A phenylalanine on a loop stands out at one edge of this binding site on the bacterial YwpF-like protein, beside strands that mix acidic and hydrophobic side chains. An 85-residue minibinder is modelled against that surface. All structures and binding outcomes here are computed predictions, not experimental measurements.

Target: MKTFKLVSLDIIEEQKEDITLRSIELKDGLIINREDDHGRWLVEAFISKDYKSYFQSYIEKNEKVMLQVLITKKSNSPATFLVSPIDINEFEEEMNVIFIGAMIDKKQEQVEKLLQVLLEEGYQGKRLLEEFRRRTAGTPN

Starting binder: MSLEEEVIEVLKEYLEERGIKRGVIILNLEDDIIIVKLFFNDDSNFSLVLDKDEVGSLRNVNNVVRHRLDHQGKSRYFRHIFEEV

Here is the predicted structure of the unmutated complex.
């Protein structure tokens, strides 16, 4: 198991027929590579409680989300994760959100281009991310 | 007592001797991970991640936490208050 500092977190959002990024203001954050047979990653964001309703909506709908993150240093290249928020823990002024999923082995530009192509083909919402995963998996189901 | 409860108890006992302003322990039972976040009086912080498979005894938890706190120069901190989830 290896741990890294999460230094920047953006959420990829679908708006109208375009892709936008929602920036999350971090108080602290962790990225954890489980280094297990399943290739699982955890992302932990320690943030203001003001974000509760935003992330709780994903959990309640059982929705996946795409993250664009900076790991260790702000000068590093962005990494993309396809994850599900699985837990919210609340404290006095803060909360955390724990996401679980996989790193996407594609550059940010390639990810954004494919998402835009899928939007133009008529994929939206859950079907957008399902088709993205299918096209990036590398092996058939 | 579950392993999670044993780890929490050891961390609370060990960290009570440190001058930590605030501590937060997060248990993710589905993924067998324990996240400990410590906030010190100088507004610095420390995060420790434990895999339950790597925790074989209470002595190992103590040694890992002590080593990481000492490595970051936090060994001089005093008692602290834990928040559990």
């Amino acid at each position: 198991m290896k741990t890294f500092k999460l230094v920047s977190l953006d959420i990829i959002e679908e708006q109208k027929e375009d892709i936008t990024l929602r920036s999350i203001e971090l108080k602290d954050g962790l990225i954890i590579n489980r280094e297990d047979d399943h290739g699982r990653w955890l992302v932990e964001a320690f943030i203001s409680k003001d974000y509760k309703s935003y992330f709780q909506s994903y959990i309640e709908k059982n929705e996946k989300v795409m993250l664009q993150v900076l790991i260790t240093k702000k000068s590093n290249s962005p990494a993309t994760f396809l994850v599900s928020p699985i837990d919210i823990n609340e404290f006095e002024e803060e909360m955390n959100v724990i996401f679980i999923g996989a790193m996407i082995d594609k550059k940010q530009e390639q990810v954004e281009k494919l998402l835009q192509v899928l939007l133009e083909e008529g994929y939206q919402g859950k079907r957008l991310l399902e088709e993205f995963r299918r096209r990036t998996a590398g092996t058939p189901n | 007592m579950s392993l999670e409860e044993e780890v929490i108890e050891v961390l609370k006992e060990y960290l009570e001797e440190r001058g930590i302003k605030r501590g937060v322990i997060i248990l993710n039972l589905e993924d067998d991970i324990i996240i400990v976040k410590l906030f010190f009086n100088d507004d610095s912080n420390f995060s420790l991640v434990l895999d339950k498979d790597e925790v074989g005894s209470l002595r190992n938890v103590n040694n890992v936490v002590r080593h990481r706190l000492d490595h970051q120069g936090k060994s001089r901190y005093f008692r602290h208050i834990f928040e559990e989830v």

That phenylalanine is target F91. Every change below is made in the binder, and each mutant is compared with the current lead, initially the starting design.

## Mutant 1

Q: Binder S47, on strand 3, hydrogen-bonds to target D28 and rests against target L30. What does S47M do?

A: Predicted affinity falls, and the binder has no reliable placement. Methionine may be too long for this spot.

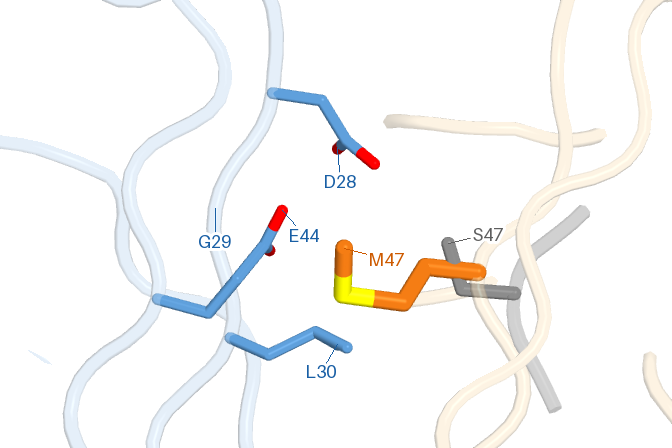
S47M near target D28, L30 and E44, with the old side chain gray, the new one orange and target residues blue. Dashes in these pictures mark polar contacts in a single prediction; the discussion ignores those that don't recur across predictions.

## Mutant 2

Q: Binder R22 forms a salt bridge with target E94, while binder F39, V49 and D51 together cover target F46, M1, T3 and I32. How does R22N/F39L/V49T/D51N fare?

A: It is computed to be unfavorable, with an uncertain pose. Losing a charge pair and some hydrophobic surface could both contribute.

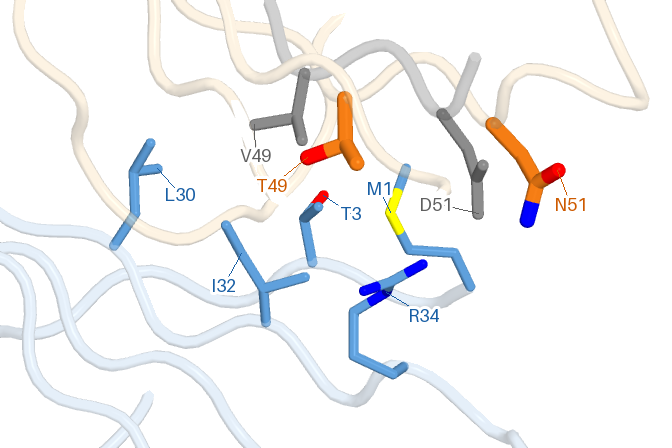
V49T/D51N near target M1, T3 and I32.

## Mutant 3

Q: What happens when S47I replaces the serine facing target D28 and L30?

A: The change is expected to hurt, and no dependable pose emerges. Like methionine, isoleucine adds bulk and removes the hydroxyl, either of which could matter.

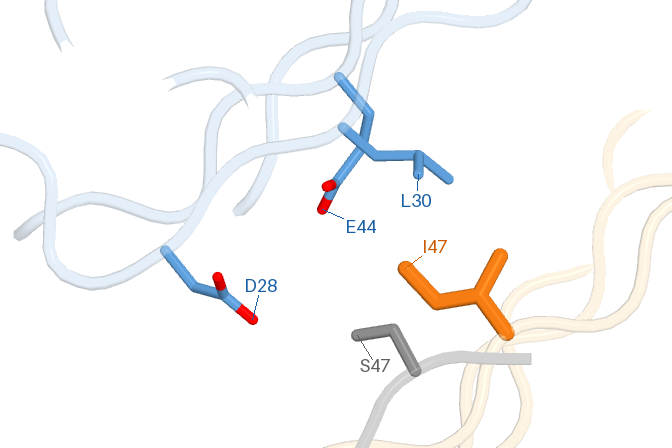
S47I beside target D28, L30 and E44.

## Mutant 4

Q: Binder R22 pairs with target E94, binder L27 grazes target D87, binder S47 meets target D28 and L30, and binder E83 has no steady partner. What follows from R22M/L27H/S47F/E83Y?

A: Predicted affinity falls, and the new contacts are unresolved. This fits a dislike of bulk at binder position 47, though the other changes may share the blame.

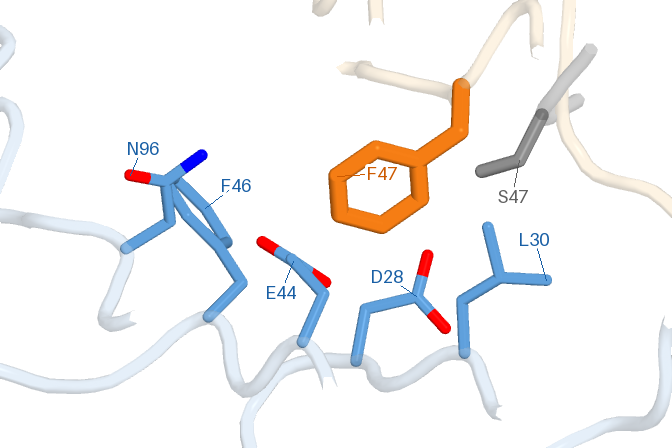
S47F near target D28, L30, E44 and F46.

## Mutant 5

Q: Binder V24 touches target F91, and binder I33 touches target R34 and L42. Binder K37, on strand 2, lies against target F46 and forms salt bridges with target D28 and E44. How does V24Y/I33L/K37F compare?

A: It is computed to be unfavorable and cannot be placed with confidence. One plausible cost is leaving two target acids without their positive partner.

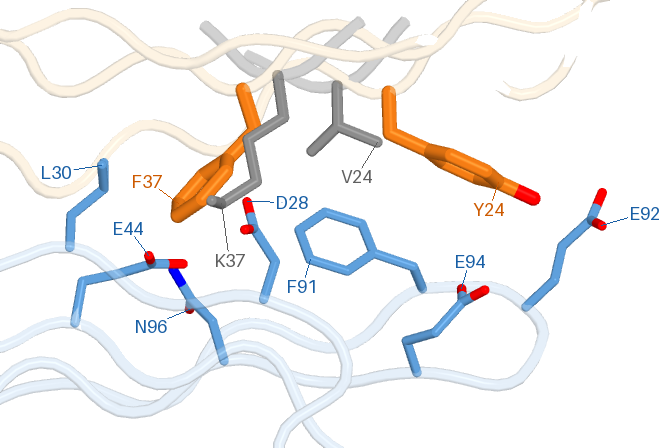
V24Y/K37F with target D28, E44 and F91.

## Mutant 6

Q: Binder I33 contacts target R34 and L42, binder I35 contacts target E44, and binder D51 contacts target M1. What does I33T/I35V/D51E do?

A: Predicted affinity falls. The pose is uncertain, but trimming both isoleucines may thin the hydrophobic face of binder strand 2.

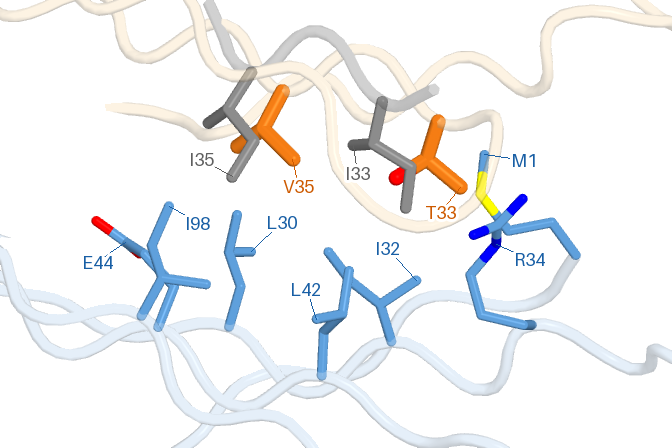
I33T/I35V near target I32, R34, L42 and E44.

## Mutant 7

Q: Binder D31 pairs with target R40, and binder K37 with target D28 and E44. Binder I33 lies against target R34 and L42, while binder E54 brushes target M1. What of D31V/I33F/K37D/E54Q?

A: These changes are expected to hurt, and they leave no trustworthy pose. They remove two charged partners, and binder D37 would probably repel the target acids.

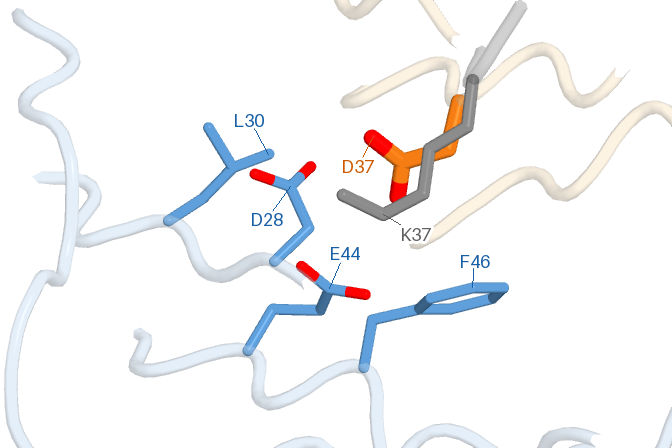
K37D near target D28, E44 and F46.

## Mutant 8

Q: Binder L27 skims target D87, binder I35 meets target E44, and binder D51 and, faintly, E54 touch target M1. How does L27E/I35R/D51N/E54D fare?

A: The set is computed to be unfavorable, with no settled placement. Arginine may crowd the interface, and the new glutamate may repel target D87.

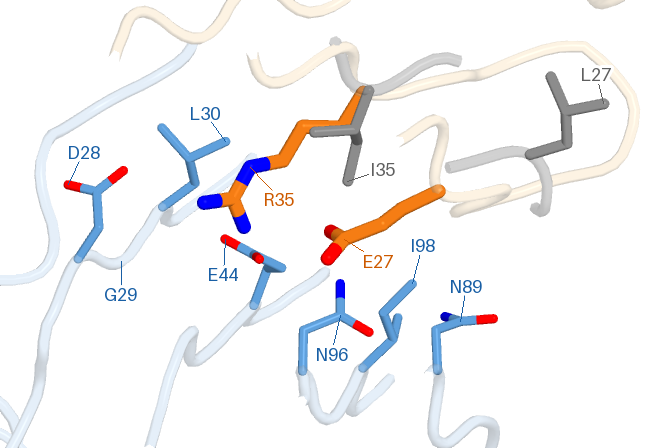
L27E/I35R with target D28, E44, N89 and I98.

## Mutant 9

Q: Binder F39, on strand 2, sits against target F46. What is the effect of F39A?

A: Predicted affinity falls, and the pose is unreliable. This lone change suggests that the contact between aromatic rings is useful.

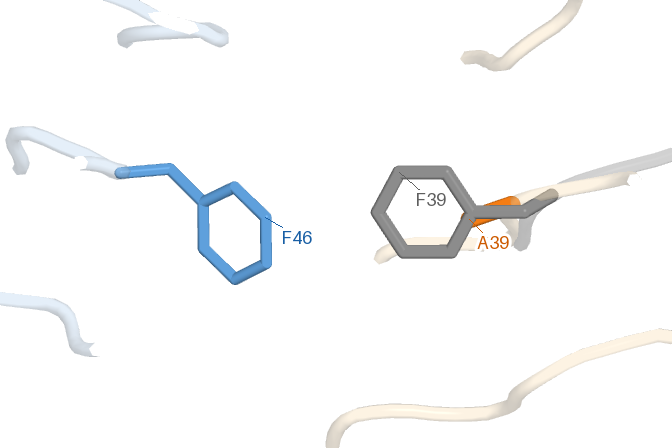
F39A beside target F46.

## Mutant 10

Q: Binder I35 touches target E44, binder F39 touches target F46, and binder D51 and, marginally, L50 reach target M1. What does I35S/F39W/L50Q/D51P do?

A: It is expected to hurt. No contacts can be assigned confidently, but lost hydrophobic packing or a proline distorting binder strand 3 could be responsible.

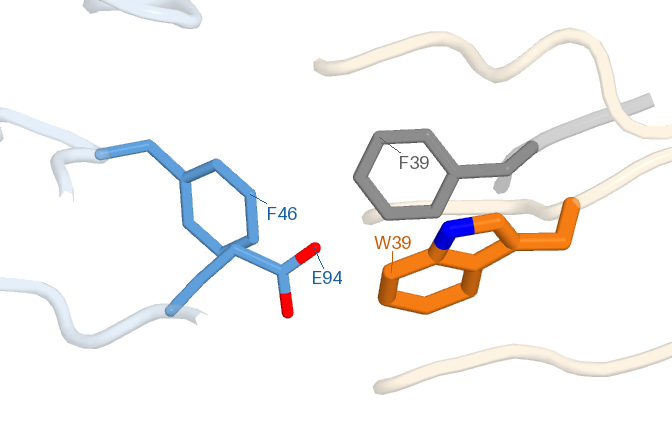
F39W near target F46 and E94.

## Mutant 11

Q: Binder L11, in helix 1, has no steady target contact, and binder N28, on strand 1, only grazes target L42, I86 and I98. Binder K37 bridges target D28 and E44. How does L11V/N28S/K37R compare?

A: Predicted affinity rises, and this mutant becomes the current lead. Binder S28 hydrogen-bonds to target N89 and N96 and touches target I98. Binder R37 keeps both salt bridges and lies against target F46, while binder V11 stays out of contact.

Elsewhere, binder I35 gains target I32 and binder N45 gains target F46, although the binder's R22 salt bridge and S47 hydrogen bond disappear. A better polar fit at binder positions 28 and 37 is a likely explanation, but no change is tested alone.

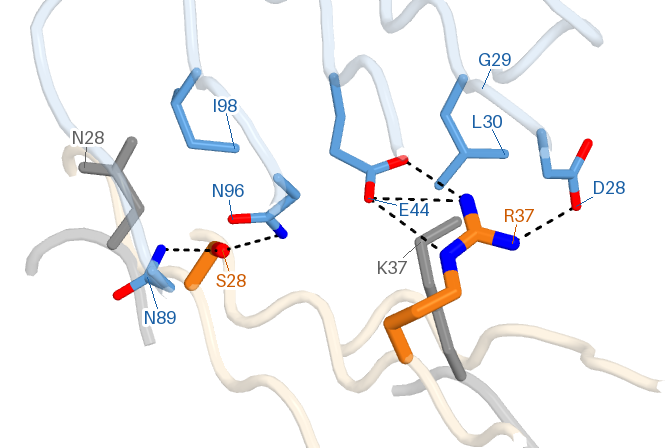
N28S/K37R with target D28, E44, N89 and N96.

## Mutant 12

Q: Along strand 1, binder V24 touches target F91, binder I26 touches target F46 and N89, and binder E30 touches target L42 and I86. On strand 3, binder N45 meets target F46. What follows from V24E/I26N/E30I/N45P?

A: Predicted affinity rises sharply, and all four changes enter the current lead. Binder E24 and N26 both contact target F91 and hydrogen-bond to the target backbone at E92 and E90, respectively. Binder I30 nestles against target L42, I86 and I98, and binder P45 against target D28 and F46. Binder S28 now bonds to target D87, and binder R37 reaches target F91.

The backbone bonds and the removal of an acid from a hydrophobic patch probably outweigh the closeness of binder E24 to the like-charged target E92 and E94. The credit belongs to the set.

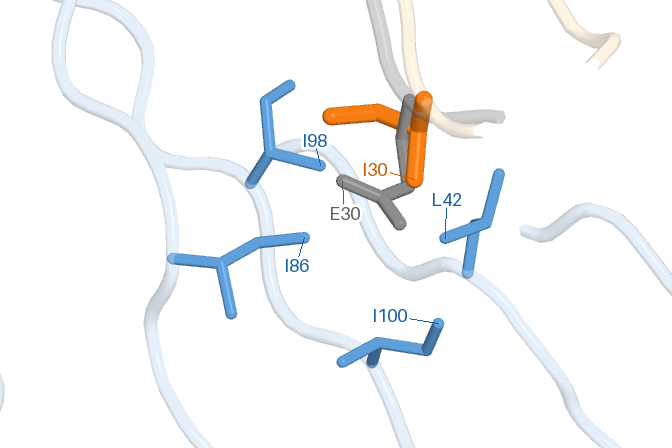
E30I among target L42, I86, I98 and I100.

## Mutant 13

Q: Binder R68, in helix 3, makes no steady target contact. What does R68V do?

A: It is computed to be unfavorable. Valine makes no steady contact either. Elsewhere, binder I33 gains target I32 and R34, binder F82 gains target K5, and binder V49 loses target T3. These shifts do not explain the result.

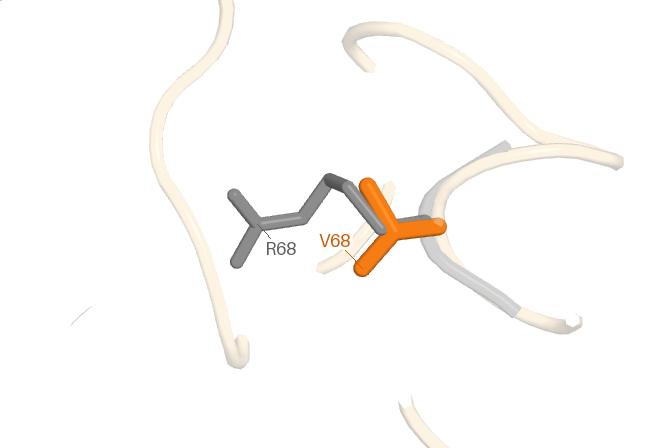
R68V, with no target residue close enough to show.

## Mutant 14

Q: Binder L50, on strand 3, only brushes target M1. How does L50D fare?

A: Predicted affinity falls steeply, and the binder loses its well-defined placement. So faint a contact cannot account for this. The leucine may instead support the binder's own core, where a charge would be costly.

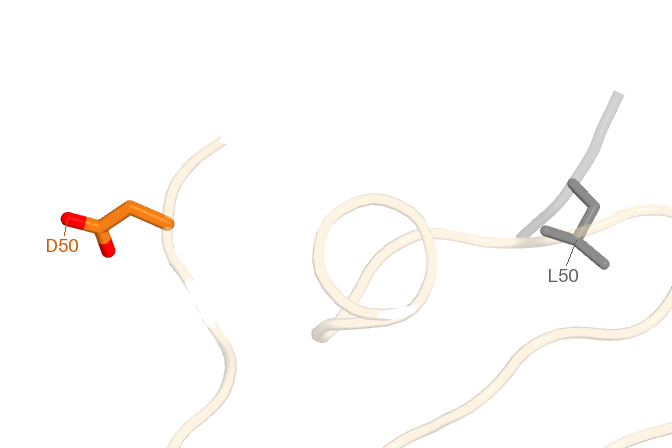
L50D, with no target residue near enough to draw.

## Mutant 15

Q: Binder I30 rests on target L42, I86 and I98. What happens with I30F?

A: The change is expected to hurt. The ring keeps target L42 and I86 but trades target I98 for R34 and I100. Binder S28 loses its bond to target D87, and binder V49 loses target T3, suggesting that the larger side chain nudges the binder out of position.

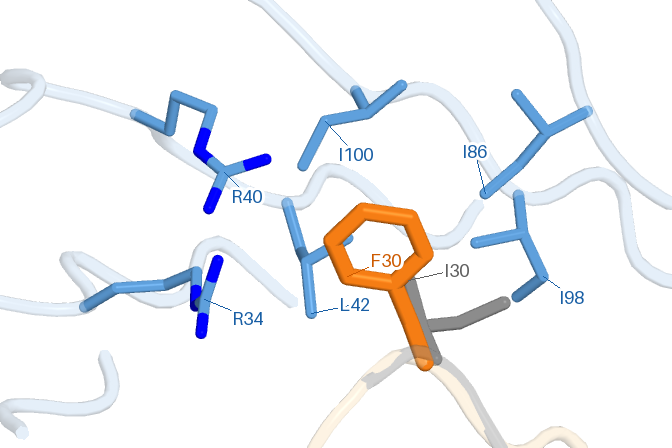
I30F among target R34, L42, I86, I98 and I100.

## Mutant 16

Q: Binder S28 bonds to target D87 and N89, and binder I33 touches target M1 and L42. Binder P45 meets target D28 and F46, and binder V49 covers target M1, T3 and I32. What of S28N/I33F/P45D/V49D?

A: It is computed to be strongly unfavorable, with no credible pose. Possible causes include one new aspartate approaching target D28 and the other facing a largely nonpolar patch.

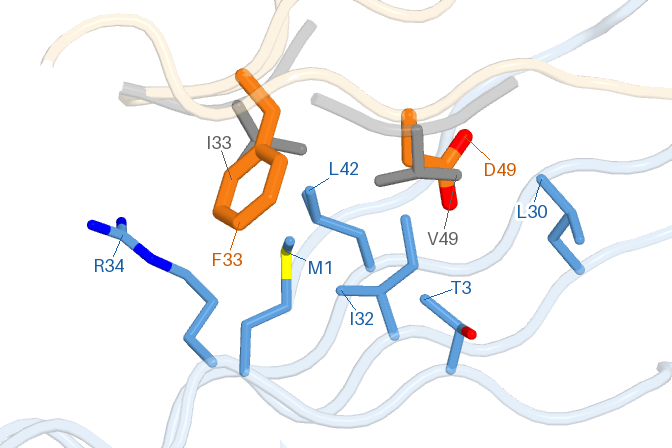
I33F/V49D near target M1, T3, I32 and L42.

## Mutant 17

Q: Binder N26 bonds to the backbone of target E90, and binder R37 pairs with target D28 and E44. Binder F39 touches target F46, F91 and E94, while binder L50 grazes target M1. How does N26K/R37Q/F39W/L50F compare?

A: Predicted affinity falls. Binder K26 lacks the backbone bond, and binder Q37 exchanges the salt bridges for a hydrogen bond to target N89. Binder W39 contacts target F91 and E92 but leaves target F46, and binder F50 still only grazes target M1. The losses apparently outweigh the gains, which include a bond from binder S47 to target E44.

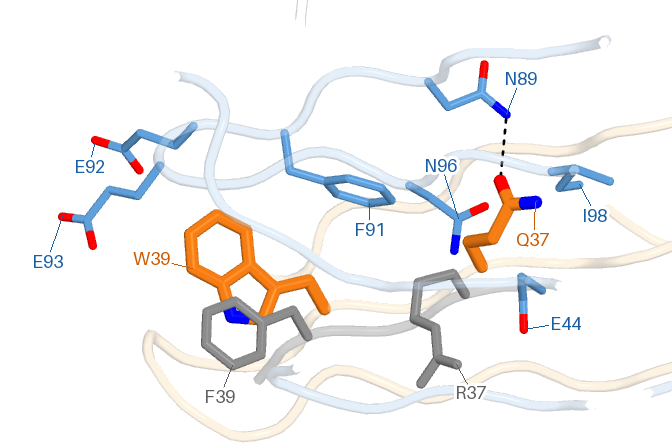
R37Q/F39W with target E44, N89, F91 and E92.

## Mutant 18

Q: Binder K74, in helix 3, has no steady partner on the target. What is the effect of K74L?

A: It is expected to help, and the change joins the current lead. Leucine has no steady partner either, so the contacts offer no explanation. An effect on the binder's own helix is possible.

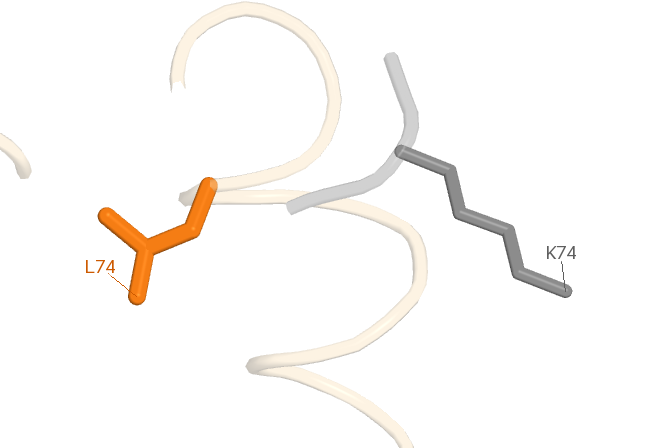
K74L, with no target residue within drawing range.

## Mutant 19

Q: Binder K21, in a loop, has no steady contact, binder I33 touches target M1 and L42, and binder D51 skims target M1. What does K21E/I33V/D51E do?

A: Predicted affinity is about unchanged, so the current lead stays. Binder V33 keeps both partners and adds target R34, binder E51 rests on target M1, and binder E21 makes no steady contact. The two changes at the interface are conservative, which may explain the tolerance.

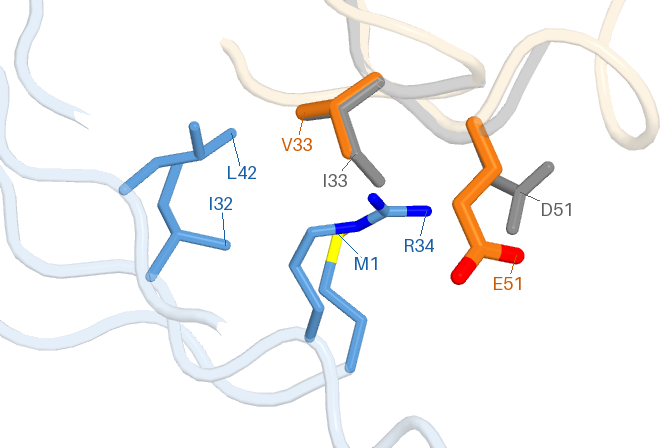
I33V/D51E near target M1, R34 and L42.

## What this target wants

The best design is mutant 18, which carries L11V/V24E/I26N/N28S/E30I/K37R/N45P/K74L. Its predicted binding is far better than that of the starting design, and its interface is modelled with confidence.

Final binder: MSLEEEVIEVVKEYLEERGIKRGEINLSLIDDIIIVRLFFNDDSPFSLVLDKDEVGSLRNVNNVVRHRLDHQGLSRYFRHIFEEV

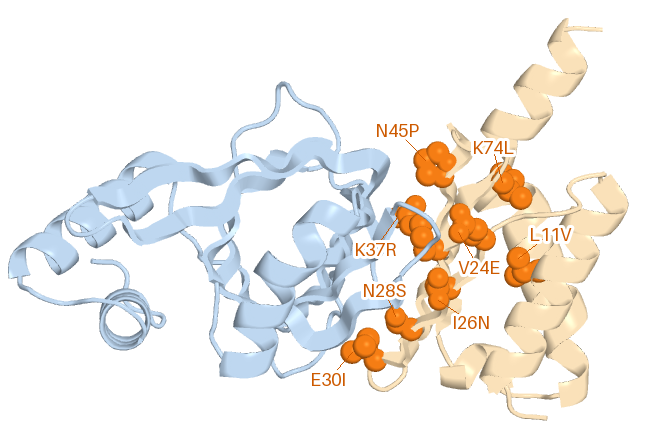
The final complex, with the target pale blue, the binder pale orange and side chains that differ from the start as orange spheres.

Along binder strand 1, the predictions favor hydrogen-bonding side chains followed by an aliphatic one. Binder E24 and N26 engage the backbone on either side of target F91, binder S28 bonds to target D87 and N89, and binder I30 covers target L42 and I86. These residues arrive in combined changes, so their individual worth is uncertain.

Matched charges are also favored: binder R37 faces target D28 and E44, while the binder's acidic loop residues D31 and D32 face the patch formed by target R34 and R40. Around them, the models favor binder F39 against target F46 and F91, a compact binder P45 and S47, and modest aliphatic side chains at binder positions 33, 35 and 49 over target M1, I32, L42 and I98.

Single changes argue against a phenylalanine at binder position 30, alanine at 39, larger hydrophobic residues at 47 and aspartate at 50. Combined changes also caution against losing the positive charge at binder position 37. Away from the interface, the predictions favor binder R68 and L74, for reasons the contacts do not reveal.